User: The target is a nucleotidyltransferase substrate binding protein from Brachyspira.

Target sequence: MALNVETLEKSIKALEKSINVYYSYKEDENKDLIDTISLGVIHNFKIAYENSWKLMARWLDENISADTSHKTTKKGLLKLAGEYFLIDDVNMWIEFYNARDNILHIYSGTLFHEVLEYALKFPIYAEYFFKNLNEIGYSIK

Starting minibinder: PTLPQRILVRMRPHILTKDAFKMFLDLLRRLRGDPDATPGEIRAEVRAFLAEHADPDAVADADDLFDEVDLSEFQQ

Modelled complex:
Amino acid sequence: MALNVETLEKSIKALEKSINVYYSYKEDENKDLIDTISLGVIHNFKIAYENSWKLMARWLDENISADTSHKTTKKGLLKLAGEYFLIDDVNMWIEFYNARDNILHIYSGTLFHEVLEYALKFPIYAEYFFKNLNEIGYSIK
Amino acid sequence: PTLPQRILVRMRPHILTKDAFKMFLDLLRRLRGDPDATPGEIRAEVRAFLAEHADPDAVADADDLFDEVDLSEFQQ
């Protein structure tokens, strides 16, 4: 897994920019335009979440044991990341995982707005993880 | 896993704050990067850190681990 910290940073910035666009047009009467912008936010959320998860997995594999990420569930990896002080608020990260997992079903009932709501909140948590990863360092090898 | 990794994993439950955890990681990195650090110095510095920053059971648990491993391999 070759993802680096710069890639995560860029994906967080892309998400933040799409959120700024969303708030600029939130009250627009053109529903198709707002829905298209919202899908852009959701897409950027997916990418930023996946980059965050990949760096958590890499950190754990390099600092704990090389097979850590292969032996844990998606939620289990988040719990480990919390145990090793990579993230705060593990329960909120599990909600982000659930939201990301529901992207395939965003047109079922209320899921579109539910996923969008988490996507709008995510930058704060991703930024905290990014800063925390830089403070803790990447590997003790 | 390397010895620094094994020490980190074994001691993690005894370290209750992010600040202490970061300091412990920095200690392990410094010791790994010091080719002149001896097994006795590594043991002493880790024990001193745990006595000051970790829960009361940490030093005893560390001593048990130090009896299980060969600290001359710490920089490998």

Expert: All structures and binding effects here are computed predictions, not experimental findings.

User: What does the first step, L8G+R12K+F21Y, do to the binder?

Expert: The modelled interface deteriorates sharply. In the starting design, L8 rests on target I140, R12 hydrogen-bonds to the backbone of target E83, and F21 sits among target W59, Y84, F85 and I136. The variant has no reliable placement. Glycine may loosen the first helix, and tyrosine's hydroxyl may fit the greasy patch poorly.

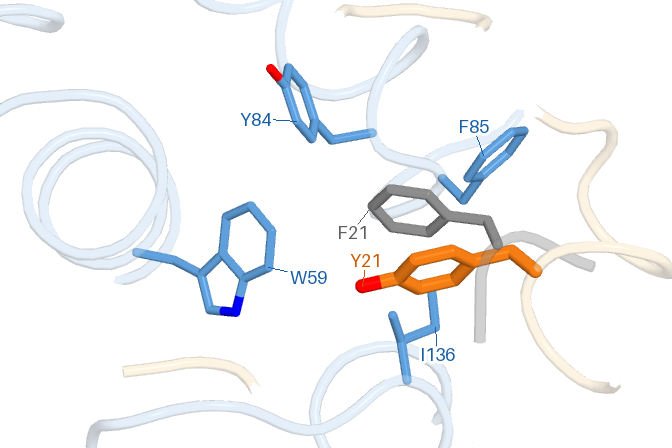
F21Y beside target W59, Y84, F85 and I136, with the old side chain gray, the new one orange and target residues blue. Dashes in these pictures mark polar contacts in a single prediction; the discussion ignores those that don't recur across predictions.

User: What about P4G+F21A+R29L?

Expert: This is expected to be a much weaker binder, and its pose is uncertain. Alanine removes the ring at 21, leucine cannot reproduce R29's hydrogen bond to the backbone of target I136, and glycine gives up the proline lying against target I140. Any of these losses could contribute.

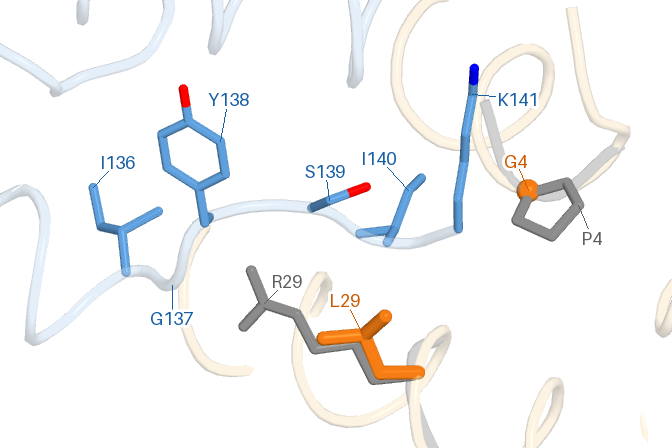
R29L and P4G, overlaid on the earlier pose, near target I136, G137 and I140.

User: How does Q5Y+R29F fare?

Expert: It is far inferior by the score. Q5 in the first helix and R29 in the second hydrogen-bond to the target backbone at E62 and I136, respectively. No dependable pose emerges, perhaps because rigid rings cannot reach those sites as flexible polar side chains do.

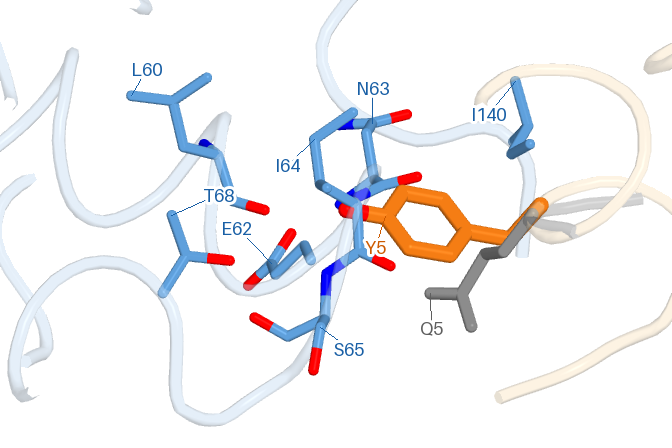
Q5Y, overlaid on the earlier pose, near target E62, N63 and I64.

User: And Q5P+R32K?

Expert: The modelled interface deteriorates greatly, leaving the binder's position unresolved. Proline cannot donate Q5's hydrogen bond and may distort the helix. R32 lies against target K141, and lysine keeps its charge, so that replacement looks milder, though the effects are not separated.

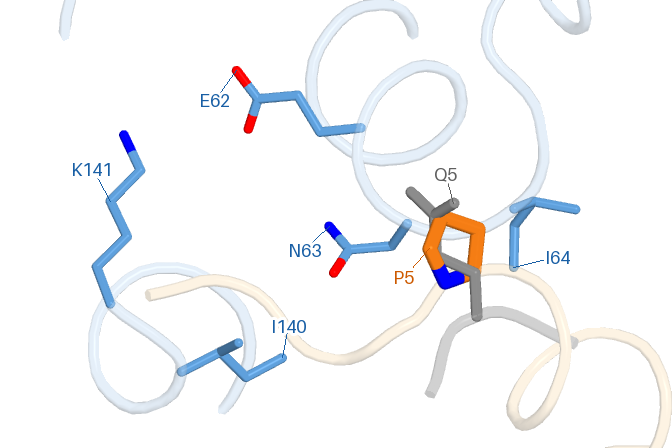
Q5P beside target E62, N63 and I140.

User: What happens with P1Y+F21Q?

Expert: A much weaker binder is expected. P1 only grazes target I64, whereas F21 occupies the target's aromatic patch. A polar amide in that patch seems the likelier problem, but the variant has no trustworthy pose to check.

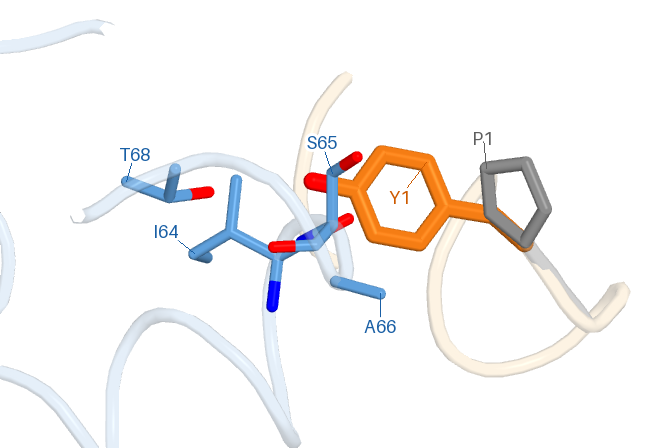
P1Y, overlaid on the earlier pose, near target I64, S65 and A66.

User: How about Q5M+L8I?

Expert: It is inferior by the score, and the binder shifts. Position 5 trades its hydrogen bond to target E62 for contact with target F85, N132 and I136, while position 8 moves from target I140 to F85. R29 now meets target E83, but F21 leaves target W59. The new packing apparently fails to repay the losses.

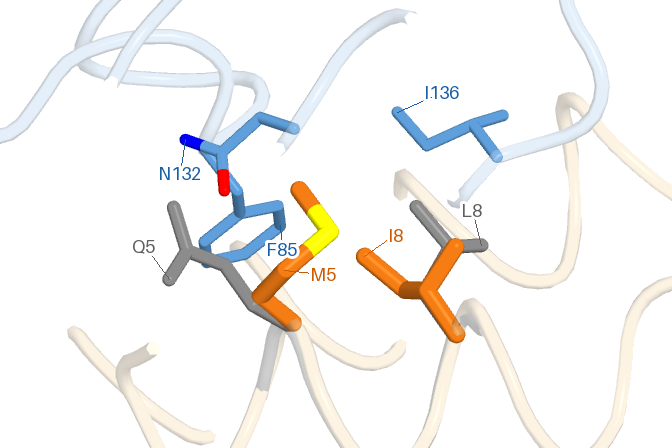
Q5M and L8I near target F85, N132 and I136, with the old binder overlaid on the new pose.

User: What does Q5V+R12I+L25I give?

Expert: A large deterioration of the modelled interface, with no clear placement. The side chains at 5 and 12 can no longer hydrogen-bond to the target backbone, and the one at 25, previously against target I136, changes shape. All three newcomers are beta-branched, which helices tend to disfavor.

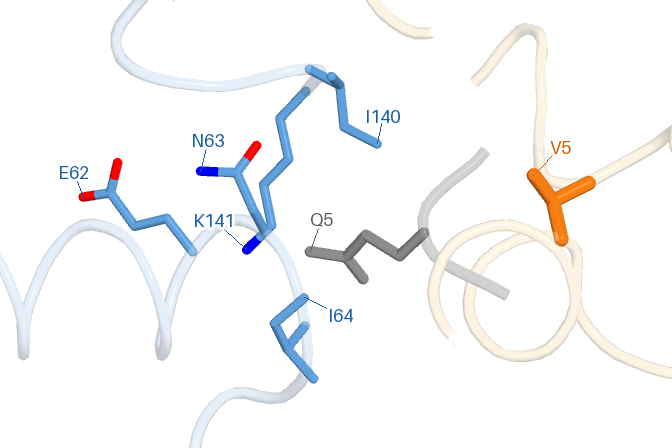
Q5V, overlaid on the earlier pose, near target E62, N63 and I140.

User: And R12K+L25Y?

Expert: This is expected to be a weaker binder, and its new contacts are uncertain. Lysine keeps the charge but lacks arginine's flat guanidinium, which may suit the rings of target Y84 and F85. Tyrosine may be too bulky where L25 meets target I136.

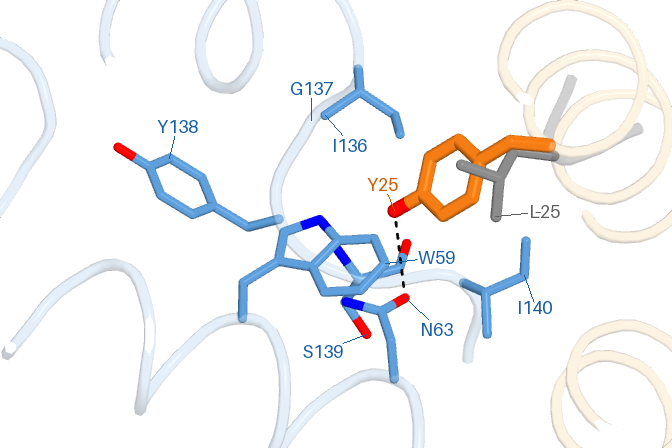
L25Y beside target W59, N63 and I136.

User: What comes of Q5K+T17D?

Expert: It is about level by the score, so the starting design remains the incumbent. K5 keeps the hydrogen bond to target E62 and the contact with N63, exchanging target I140 for K141. This suggests that another long hydrogen-bond donor can serve here. Loop position 17 skims target F85 either way.

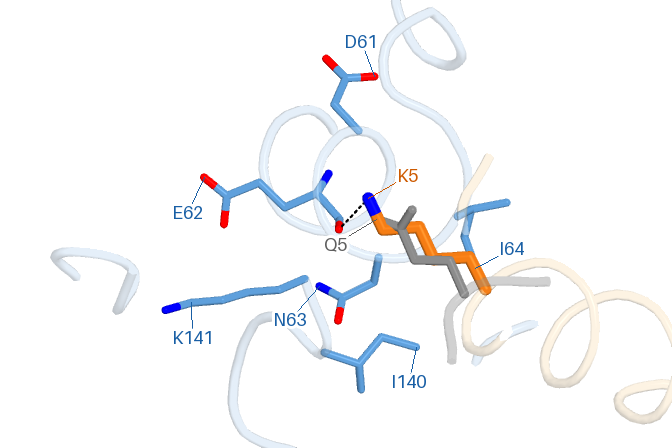
Q5K beside target E62, N63 and K141.

User: How does P4Y+F21L fare?

Expert: The modelled interface improves greatly, and this becomes the incumbent. Where P4 touches target I140, Y4 instead lies against target N63 and hydrogen-bonds to it. The smaller L21 retains target Y84 and F85. The pose shifts, bringing Q5 onto target I64 and L8 onto target N63 and Y84. The first helix plausibly seats better, though neither replacement can take sole credit.

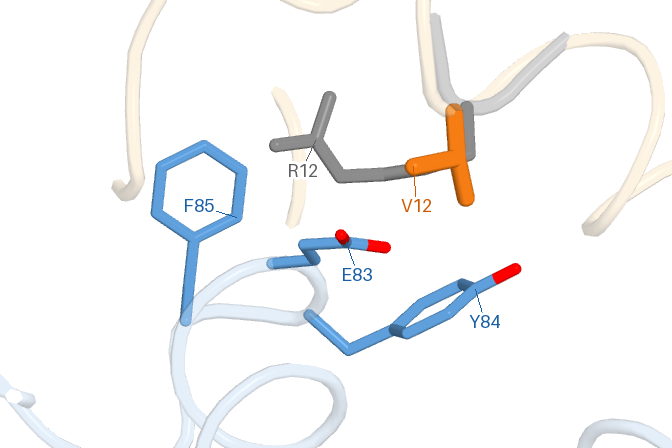
R12V, a separate replacement, overlaid on the earlier pose near target E83, Y84 and F85.

User: Just before that step comes R12V+R32M, made on the starting design. How do the two compare?

Expert: R12V+R32M is far inferior to the start by the score and is dropped, so only P4Y+F21L carries forward. Valine cannot supply R12's hydrogen bond to target E83 and is probably too short to cover target Y84 and F85, while methionine alters the side chain next to target K141. That variant has no settled pose. P4Y+F21L keeps both arginines.

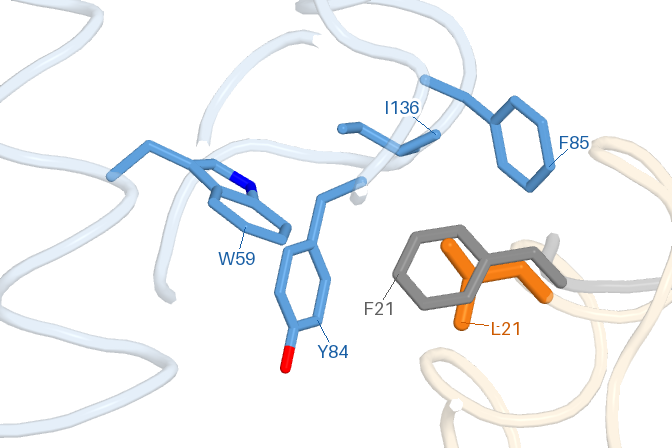
F21L beside target W59, Y84, F85 and I136.

User: What does Y4H+R29H do to the new incumbent?

Expert: The modelled interface deteriorates. H4 loses the hydrogen bond to target N63 and merely brushes target E62. R29, which in the incumbent bonds to target N63 and the I136 backbone, becomes a histidine resting on target Y138. Histidine seems too short at both sites.

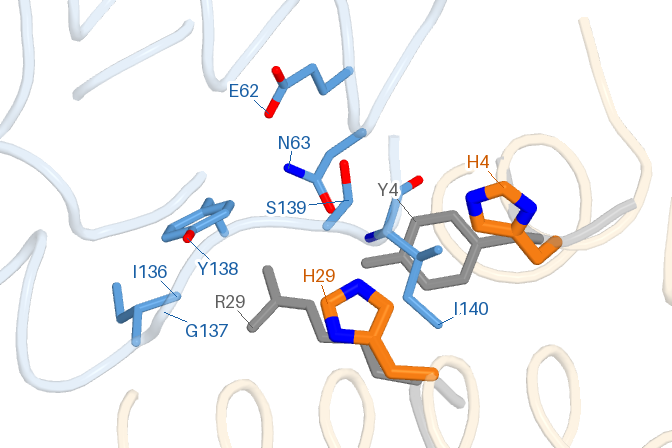
R29H and Y4H near target E62, N63, I136 and Y138.

User: And Y4F+R12F+R32M?

Expert: It is expected to be a far weaker binder, with no reliable pose. The phenylalanines remove the groups that hydrogen-bond to target N63 and E83. R32 has no lasting target contact in the incumbent, so those polar losses are the likelier cause.

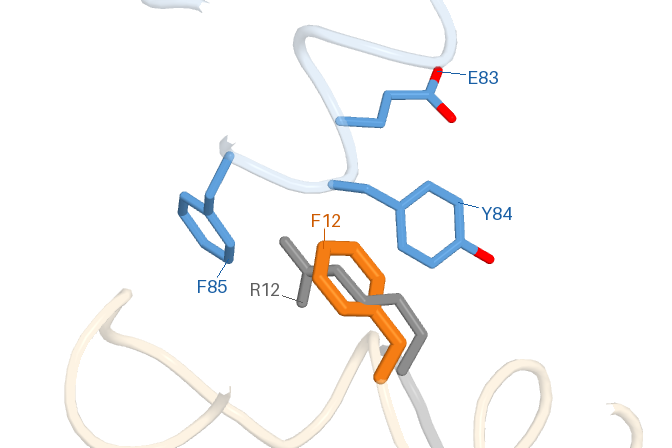
R12F beside target E83, Y84 and F85.

User: What about P1S+T17S?

Expert: It is superior by the score, and both serines carry forward. S1 lightly touches target S65 as well as I64, and S17 skims target F85 just as threonine does. These marginal loop contacts do not explain the gain.

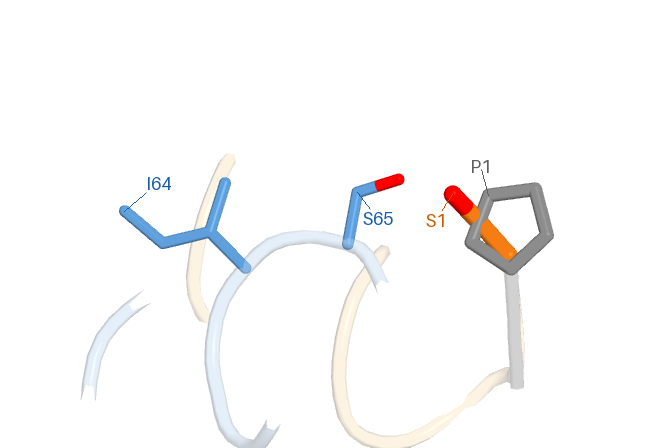
P1S beside target I64 and S65.

User: What happens with L16Q+K18F+M23A?

Expert: The modelled interface improves, giving a new incumbent. K18 touches target F85 and hydrogen-bonds to target N132. F18 gives up that bond but spreads across target F85, N132, E135 and I136. Position 16 still only grazes target F85, and 23 has no steady contact. Broader nonpolar coverage is a plausible reason, although K18F is not tested alone.

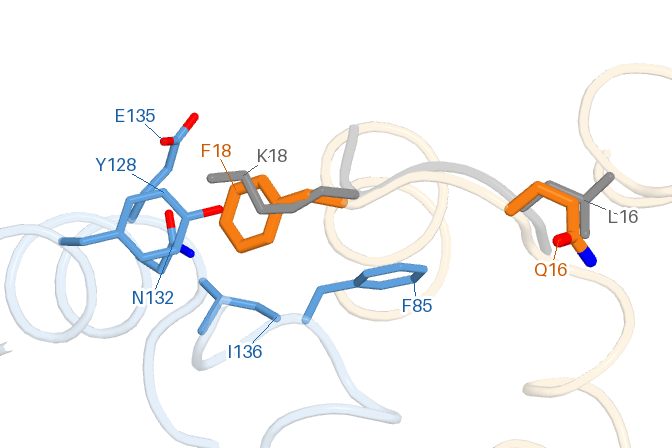
K18F and L16Q near target F85, N132, E135 and I136.

User: How about Q5L+L21F?

Expert: By the score it is far inferior, and its placement is unclear. Leucine cannot make Q5's hydrogen bond to target E62. Restoring phenylalanine at 21 may also crowd target F85 and I136, which binder F18 now covers too.

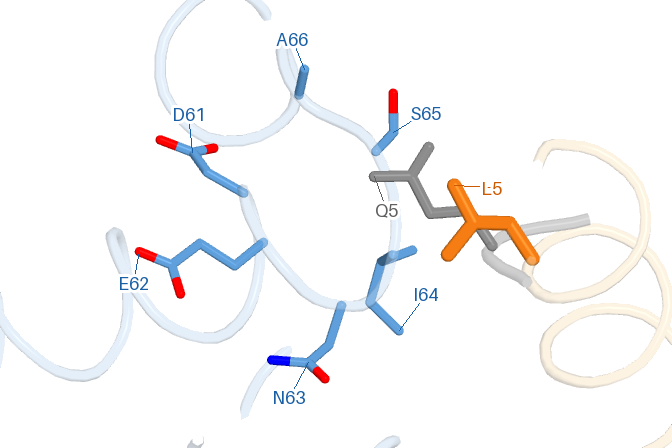
Q5L beside target E62, N63 and I64.

User: What does Y4R+L8M+R32V give?

Expert: A much weaker binder is predicted. R4 bonds to the backbone of target K141 instead of to N63, M8 keeps target Y84 but loses N63, and R29 also loses its bond to N63. V32 gives up only a faint touch on target S139. The binder's hold around target N63 appears to unravel.

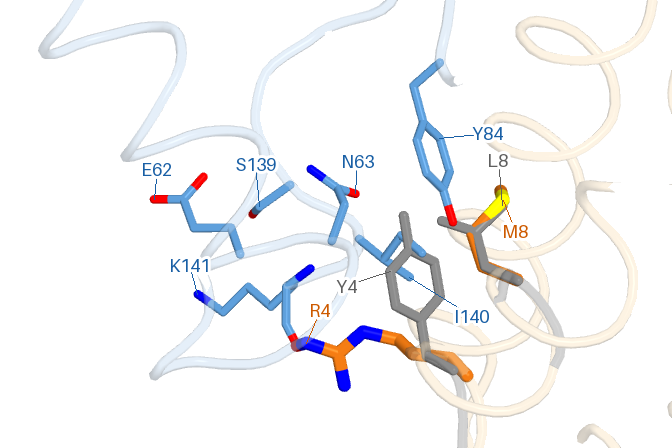
Y4R and L8M near target N63, Y84 and K141.

User: And Y4F+S17D+F18W?

Expert: The modelled interface deteriorates severely. W18 gains contact with target L86 and a hydrogen bond to target E135, while D17 stays peripheral. But F4, lacking the hydroxyl, scarcely reaches target N63, L25 leaves target I136, and R29 loses its bonds to target N63 and G137. The local gain seems outweighed by losses elsewhere.

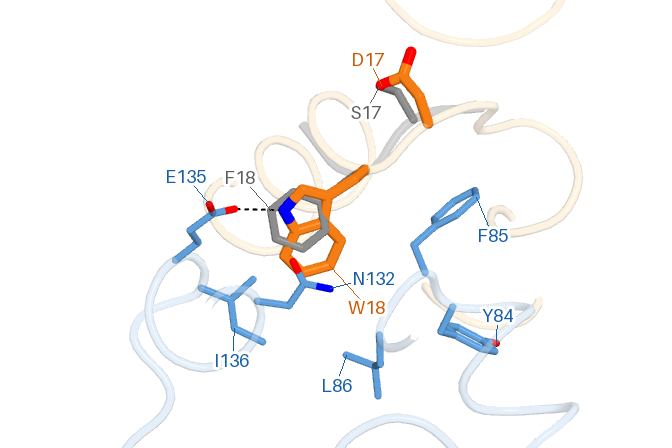
F18W and S17D near target F85, L86, N132 and E135.

User: How does Q5L+Q16K fare?

Expert: It is far inferior by the score, with no dependable pose. Q16 hardly meets target F85, whereas Q5 bonds to target E62 and lies against target N63 and I64. Both steps containing Q5L fare badly, which points to the lost donor without isolating it.

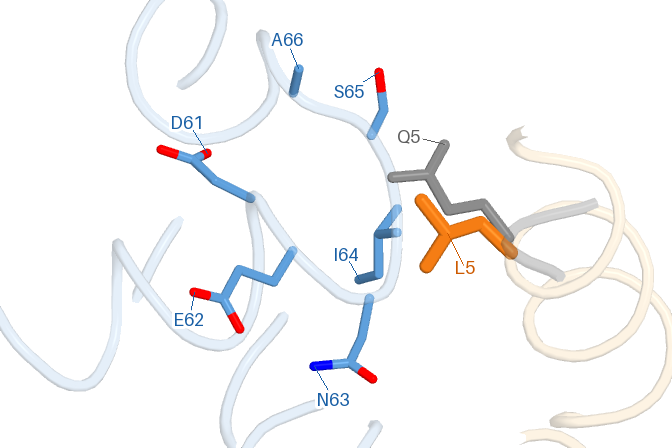
Q5L, overlaid on the earlier pose, near target E62, N63 and I64.

User: Which design is best overall?

Expert: The incumbent, carrying P1S+P4Y+L16Q+T17S+K18F+F21L+M23A. It is expected to be a much stronger binder than the start, and its interface is predicted with confidence.

Final sequence: STLYQRILVRMRPHIQSFDALKAFLDLLRRLRGDPDATPGEIRAEVRAFLAEHADPDAVADADDLFDEVDLSEFQQ

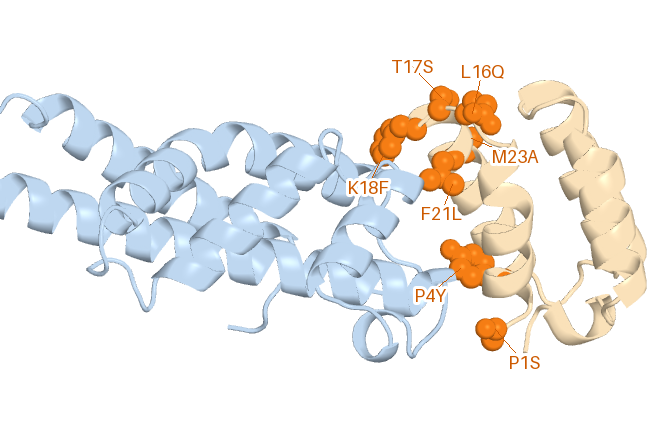
The final complex, with the target pale blue, the binder pale orange and side chains that differ from the start as orange spheres.

User: What does this target want from a binder?

Expert: The predictions favor a hydrophobic center bordered by long hydrogen-bonding side chains. On the second helix, an aromatic F18 and aliphatic L21 and L25 cover target W59, Y84, F85 and I136, with K22 alongside target E135 and I136. On the first, L8 meets target N63 and Y84, and V9 meets target I64.

Around them, Q5 bonds to the target backbone at E62, R12 at E83, and R29 at I136 and G137. Both Y4 and R29 bond to target N63. Lysine also appears tolerated at 5 in the starting design.

The predictions disfavor shortening these polar side chains or making them nonpolar, giving up the bonds to target N63, and placing a tiny or polar residue at 21. Because every step combines replacements, these preferences for individual positions remain inferences.